# Mutations in a nanobody designed against a DUF5753 domain-containing protein

The target is a DUF5753 domain-containing protein, and the sequence used here may represent a single domain. The site is a surface of β-strands and adjoining loops that mixes aromatic, aliphatic and polar side chains.

Target sequence: MNTWATWTTQGVLAGHGGVRTVEVGVITGDLTLHTMWIDGEARLTVQYSGALDWFTVEGSPVPAADEATAREVHQRMVEAVKTGGGATAPAQG

Starting nanobody (VHH) sequence: QLQLVESGGGLVQAGGSMRLSCAASRNLLLFYVGWHRQAPGKQRELVAKIIAESTEYADSVKGRFTISRDNTKNTVYLQMNSLKVEDTAVYYCAATDIPTGREYWGQGTQVTVSS

Modelled complex:
Amino acid sequence: MNTWATWTTQGVLAGHGGVRTVEVGVITGDLTLHTMWIDGEARLTVQYSGALDWFTVEGSPVPAADEATAREVHQRMVEAVKTGGGATAPAQG
Amino acid sequence: QLQLVESGGGLVQAGGSMRLSCAASRNLLLFYVGWHRQAPGKQRELVAKIIAESTEYADSVKGRFTISRDNTKNTVYLQMNSLKVEDTAVYYCAATDIPTGREYWGQGTQVTVSS
């Protein structure tokens, strides 16, 4: 399928305990979040702001039946990262 | 900033199989990747592309070619089965950075299918 949408939020300051990633474990600090909605899923990735490499948020991908749901998932993930505590992808997309 | 290196090309008899690899210098999580080919005297054409796990194929290769990716190895593959003489071409890997739209190309690998 060729229909997809993305959202990026830069400058998200992770709360204590950071966000869990598949590739490198927990990361924290000034983070940039990216969500791609494609094929009924929201795929969540994160990088240290300004870096080149992206990492998969644990629990990604999550179901998202439409673009609006995936956008909401993105916003919930931003808030989860700000909370920290080893944040993972929101349980419901 | 992203380097792509194709490998796996060569000479194969019609009806045979071959697997091409596209190794990236860094992870491809936020790239969509395509295989293109250019036969002598023809324009370069998209053969297959992958966005996340969603795939698309040119009609001429559907059912014979499979694009896949292994993000842990920063590599995209093109499995080519039931090869035909008309599949003879230079095959190129191209990756597009989703946030910026910037495109990166490999050097190409020759695939020659003999009858």
């Amino acid at each position: 399928m060729n229909t997809w949408a993305t959202w990026t939020t830069q400058g998200v300051l992770a709360g204590h305990g950071g966000v869990r990633t598949v590739e490198v474990g927990v990361i924290t600090g000034d983070l940039t979040l990216h969500t791609m909605w494609i094929d009924g899923e929201a795929r969540l990735t994160v990088q240290y702001s300004g870096a080149l490499d992206w990492f998969t948020v644990e629990g990604s991908p999550v179901p998202a039946a439409d673009e609006a749901t995936a956008r909401e998932v993105h916003q919930r993930m931003v808030e989860a990262v700000k909370t920290g505590g080893g944040a993972t992808a929101p349980a419901q997309g | 900033q992203l380097q792509l290196v194709e490998s796996g090309g060569g000479l194969v008899q019609a009806g045979g199989s071959m697997r091409l690899s596209c190794a990236a210098s860094r992870n491809l999580l936020l790239f969509y990747v395509g295989w293109h080919r250019q036969a002598p005297g023809k324009q370069r054409e998209l053969v297959a592309k992958i966005i996340a796990e969603s795939t698309e194929y040119a009609d001429s290769v559907k059912g014979r070619f499979t694009i896949s990716r292994d993000n842990t190895k920063n590599t995209v593959y093109l499995q080519m089965n039931s090869l035909k003489v008309e599949d003879t071409a230079v095959y190129y890997c191209a990756a597009t950075d989703i946030p910026t739209g910037r495109e990166y190309w490999g050097q190409g690998t020759q695939v020659t299918v003999s009858s």

Residues are numbered sequentially along each chain, not by an antibody scheme. All structures and binding effects come from computation, not experiment.

In the starting design, the CDR1 residues Arg26, Asn27, Leu29 and Leu30 together meet target His34, Leu52, Trp54 and Phe55. Ile51 of CDR2 and Ile98 of CDR3 rest on target Trp4 and Met36, while CDR2 also reaches target Ile38, Asp39 and Arg43.

## E56A

E56A, in CDR2, leaves predicted affinity about the same. The glutamate only grazes target Met1 and Asn2, and alanine makes no lasting contact, so there appears to be little to lose. The starting sequence remains the working design.

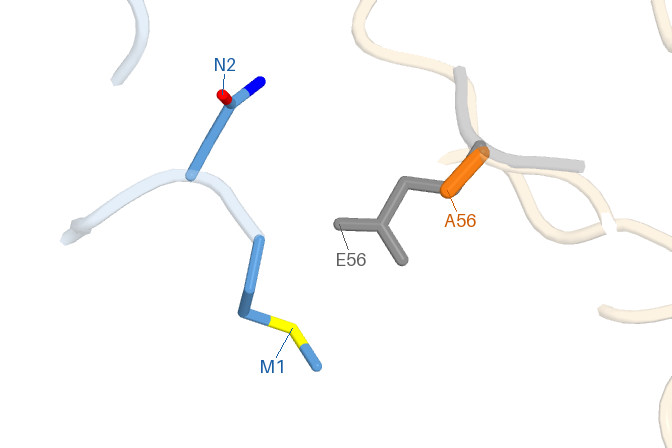
E56A is shown with the old side chain in gray, the new one in orange and target Met1 and Asn2 in blue. The close-ups each come from a single predicted structure, whose polar contacts are dashed; some don't hold up in repeat predictions, and the text doesn't count them.

## P99Y

With P99Y in CDR3, predicted affinity rises. Proline only brushes target His34, whereas tyrosine lies against target Thr8 and Trp54 and hydrogen-bonds to Gln10. A large ring with a polar tip plausibly suits this mixed surface. Binder Tyr32 also gains contact with target Trp4. The mutation joins the working design.

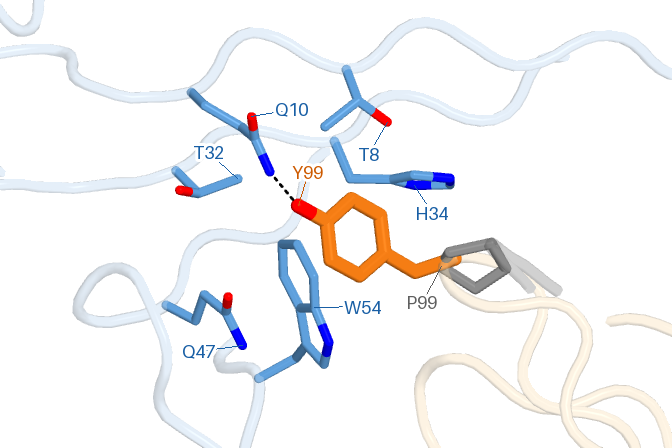
P99Y is shown among target Thr8, Gln10, His34 and Trp54.

## N27D

The CDR1 variant N27D is predicted to bind much more weakly and is discarded. Asn27 makes only light contact with target Trp54 in the working design, and the variant cannot be placed reliably on the target. Aspartate lacks the amide's hydrogen-bond donor and may be repelled by target Asp53, although neither explanation is established.

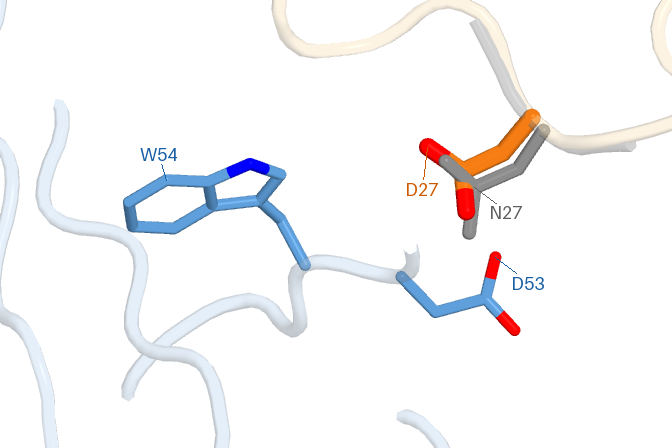
N27D is overlaid on the earlier design's pose, beside target Asp53 and Trp54.

## E53G

Computed binding goes down sharply with E53G in CDR2. Glu53 forms a salt bridge with target Arg43, and the glycine variant has no well-defined binding mode. The lost charge need not be the cause, since glycine also removes the whole side chain and may loosen the loop. Glu53 stays.

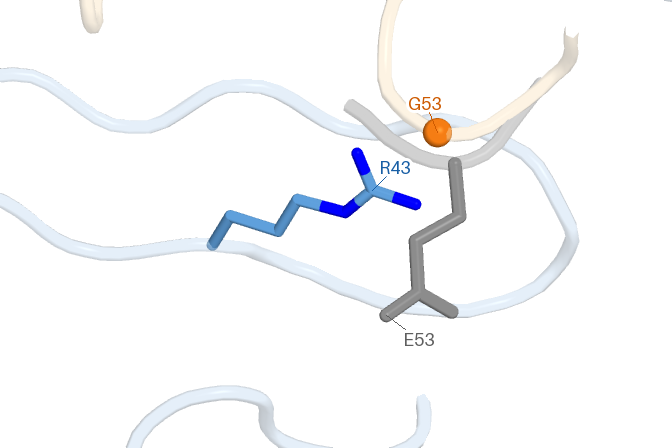
E53G is shown next to target Arg43.

## Y99S

Y99S, in CDR3, makes the modelled interaction weaker. Serine keeps none of the tyrosine's contacts with target Thr8, Gln10 and Trp54, presumably because its hydroxyl cannot reach as far. Binder Tyr32 also leaves target Trp4. New contacts from binder Arg26 to target Leu52 and binder Leu30 to target Thr45 do not appear to compensate, and Tyr99 is retained.

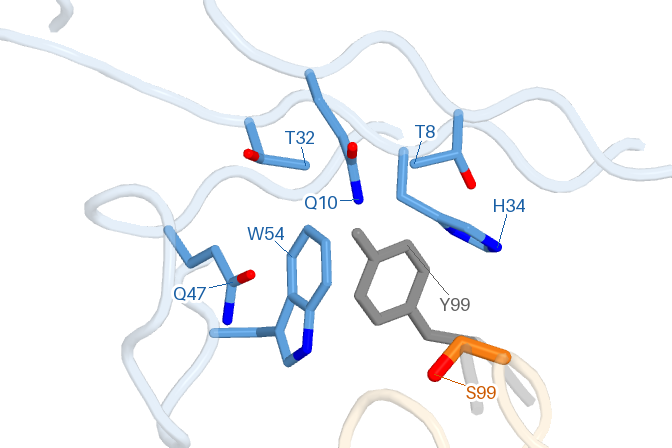
Y99S is shown with target Thr8, Gln10, His34 and Trp54.

## A52M

Predicted affinity falls with A52M in CDR2, so it is not kept. Methionine preserves alanine's contact with target Arg43 and adds target Met36. Elsewhere, binder Arg26 engages target Leu52, while binder Tyr32 loses target Trp4. These contacts do not clearly explain the decline, though ordering a flexible side chain may carry a cost.

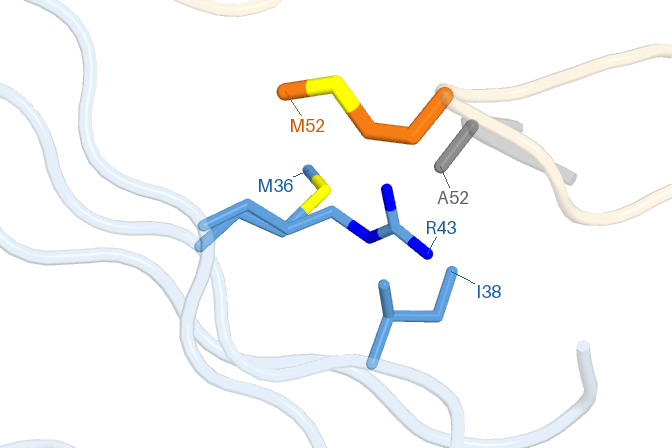
A52M is shown beside target Met36, Ile38 and Arg43.

## E56I

The CDR2 mutation E56I gives a variant predicted to bind far worse. Glu56 touches target Met1 in the working design, but with isoleucine no dependable complex emerges. Because alanine is tolerated here, the likelier problem is isoleucine's branched, nonpolar bulk rather than the missing charge. The working design is unchanged.

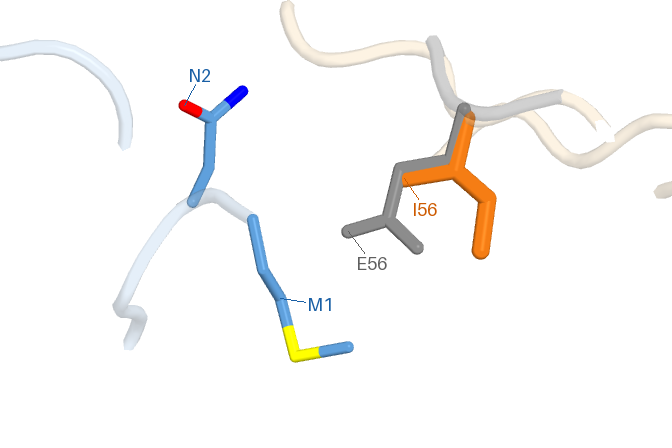
E56I is superimposed on the earlier design's pose, near target Met1 and Asn2.

## Y99H

With Y99H in CDR3, the modelled interaction gets much weaker. Histidine still meets target Thr8 and Trp54 and adds His34, but the hydrogen bond to Gln10 disappears. Binder Ile51 loses target Trp4, and binder Glu56 gains target Asn2. A ring alone seems insufficient, although the contacts do not readily explain why histidine fares worse than serine. Tyr99 remains.

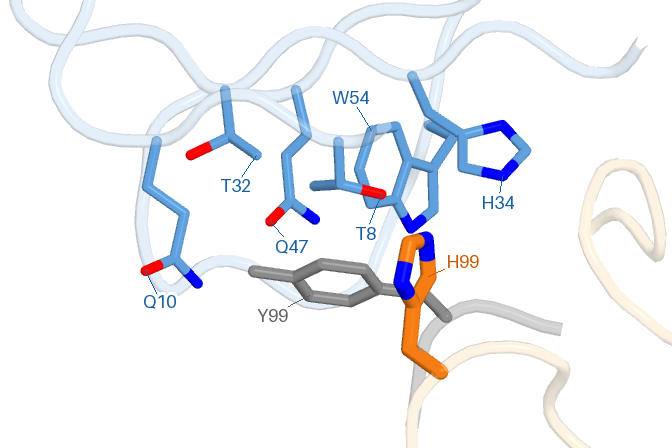
Y99H is shown among target Thr8, Gln10, His34 and Trp54.

## I51F

I51F, in CDR2, causes a large fall in predicted affinity and is dropped. Isoleucine sits against a hydrophobic cluster of target Trp4, Met36 and Ile38, whereas the variant's placement is uncertain. Phenylalanine is also hydrophobic, which suggests that size and shape matter here.

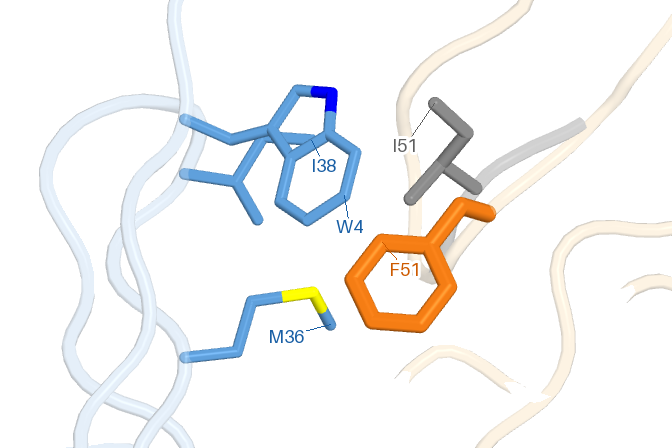
I51F is overlaid on the earlier design's pose, with target Trp4, Met36 and Ile38.

## E53K

Computed binding is essentially unchanged by E53K in CDR2, and the working design keeps glutamate. The salt bridge to target Arg43 gives way to two neighbouring positive charges, which would ordinarily be unfavorable. Taken with E53G, this suggests that having a side chain to restrain the loop matters more than its charge.

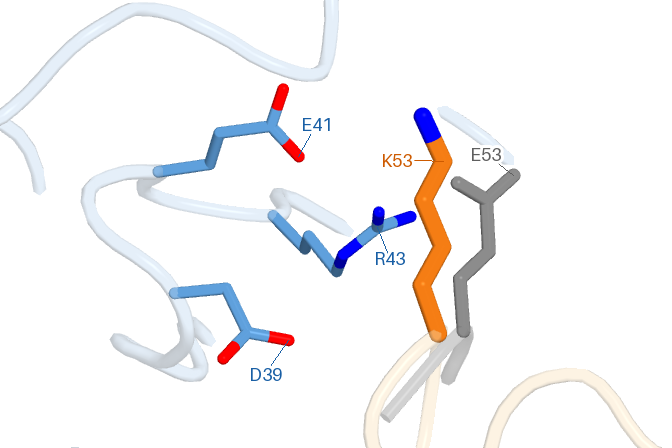
E53K is shown near target Asp39, Glu41 and Arg43.

## L30S

The nanobody is predicted to bind much more weakly with L30S in CDR1. Leucine nestles against the rings of target His34 and Trp54, and the serine variant finds no convincing position. A small polar residue probably cannot cover this aromatic patch. Leu30 is kept.

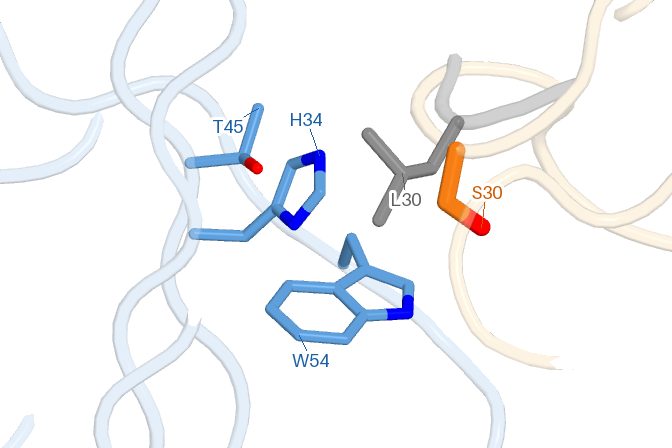
L30S is shown with target His34, Thr45 and Trp54.

## S54H

Predicted affinity holds roughly steady with S54H in CDR2. Serine hydrogen-bonds to target Asn2 and touches Ile38. Histidine contacts both and hydrogen-bonds to target Asp39 instead. Binder Arg26 gains target Leu52, while binder Ile51 loses target Trp4. The gains and losses may cancel, and the mutation is not adopted.

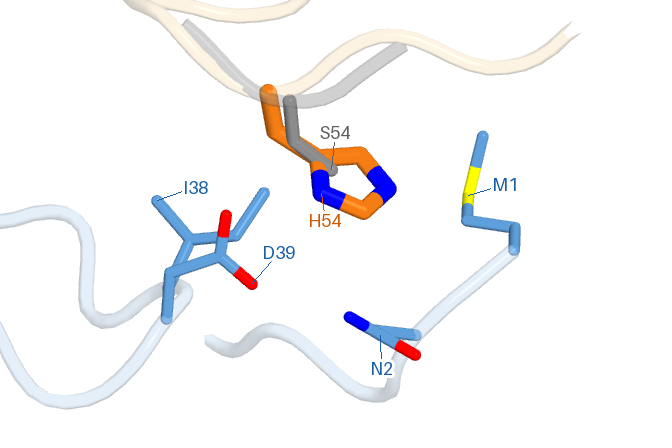
S54H is shown beside target Met1, Asn2, Ile38 and Asp39.

## A52Y

The CDR2 variant A52Y is predicted to bind more tightly and becomes the working design. Tyrosine keeps the contact with target Arg43 and extends to Met36. Methionine reaches the same residues, so the benefit may lie in a rigid aromatic ring, a good partner for both arginine and sulfur. Shifts elsewhere may contribute: binder Arg26 forms a salt bridge with target Asp53 and binder Glu56 hydrogen-bonds to the backbone of target Asn2, although binder Ile51 loses target Ile38.

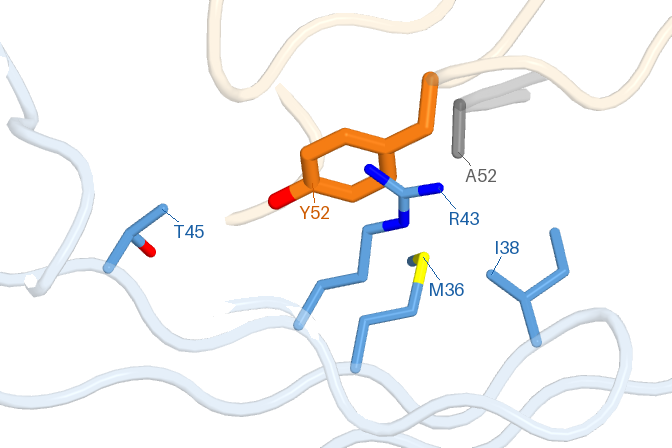
A52Y is shown with target Met36, Ile38, Arg43 and Thr45.

## E56D

E56D, in CDR2, makes no appreciable difference to computed binding. Glutamate touches target Met1 and Asn2 and hydrogen-bonds to the Asn2 backbone. The shorter aspartate touches Met1 and bonds to its backbone instead, apparently an even exchange. Glu56 stays.

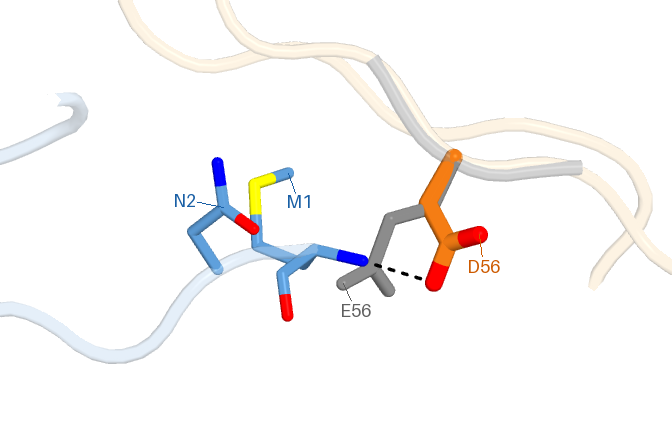
E56D is shown next to target Met1 and Asn2.

## Y32L

Computed binding goes up with Y32L in CDR1. By this stage Tyr32 has no persistent target contact, whereas leucine settles against target Met1 and Trp4. Binder Ile51 and Ile98 gain contacts with these two residues respectively, suggesting that the smaller side chain lets a hydrophobic cluster close up. Binder Asn27 gains a hydrogen bond to the backbone of target Trp54, while binder Ser54 and Glu56 lose theirs to target Asn2. The mutation is carried forward.

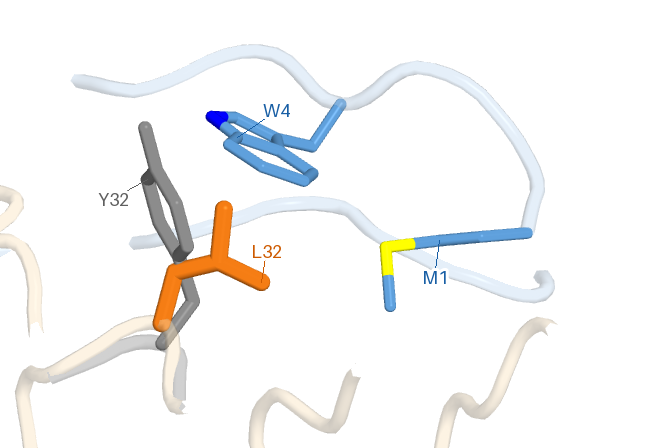
Y32L is shown beside target Met1 and Trp4.

## Y52E

With Y52E in CDR2, predicted affinity falls steeply. Glutamate stays against target Arg43 and forms a salt bridge with it, as does binder Glu53, but the contact with target Met36 is gone. Binder Arg26 also loses its hydrogen bond to target Leu52, and binder Ile98 leaves target Trp4. Charge pairing seems a poor substitute for the ring's packing, and Tyr52 is retained.

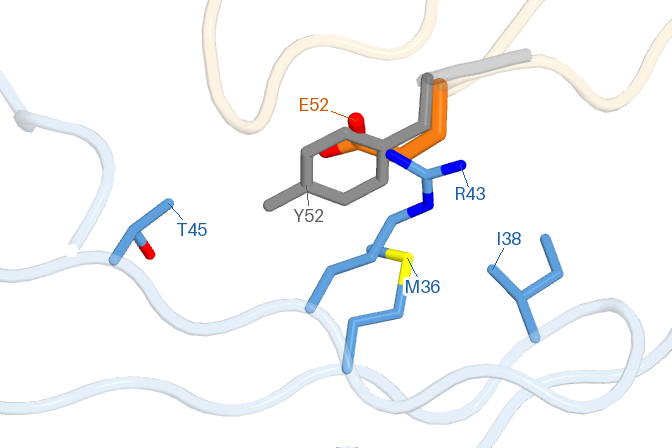
Y52E is shown among target Met36, Ile38, Arg43 and Thr45.

## Y32L, A52Y and P99Y together

The best design carries Y32L, A52Y and P99Y. It is predicted to bind far better than the starting nanobody, and its interface is modelled with confidence.

Final sequence: QLQLVESGGGLVQAGGSMRLSCAASRNLLLFLVGWHRQAPGKQRELVAKIIYESTEYADSVKGRFTISRDNTKNTVYLQMNSLKVEDTAVYYCAATDIYTGREYWGQGTQVTVSS

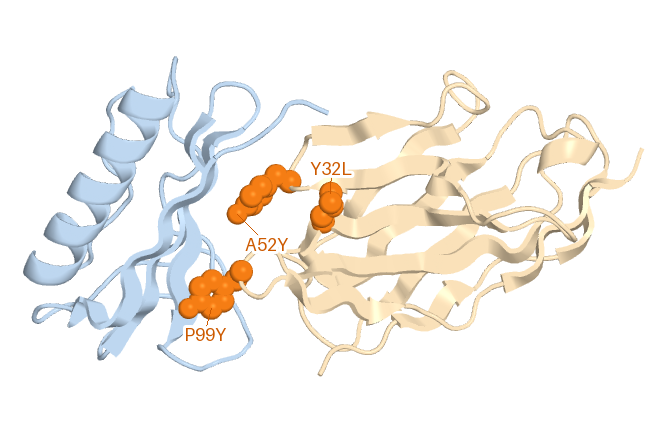
The final complex shows the target in pale blue, the binder in pale orange and the side chains that differ from the start as orange spheres.

## What the predictions favor

The predictions favor well-fitted coverage of two target patches. Around target Met1, Trp4 and Met36, they prefer medium-sized aliphatic side chains, supplied by binder Leu32 and Ile51 alongside the unvaried Ile98. Around target His34 and Trp54, they favor a hydrophobic leucine at binder position 30 and a neutral amide at 27. Tyrosines extend both patches, with binder Tyr52 spanning target Met36 and Arg43, and binder Tyr99 covering target Thr8 and Trp54 while hydrogen-bonding to Gln10.

Charge pairing with target Arg43 appears to matter less than shape. Binder position 53 accepts lysine, 54 accepts histidine, and 56 accepts alanine or aspartate, all without predicted gain. On the binder, the predictions argue against aspartate at 27, serine at 30, phenylalanine at 51, methionine or glutamate at 52, glycine at 53, isoleucine at 56, and serine or histidine at 99.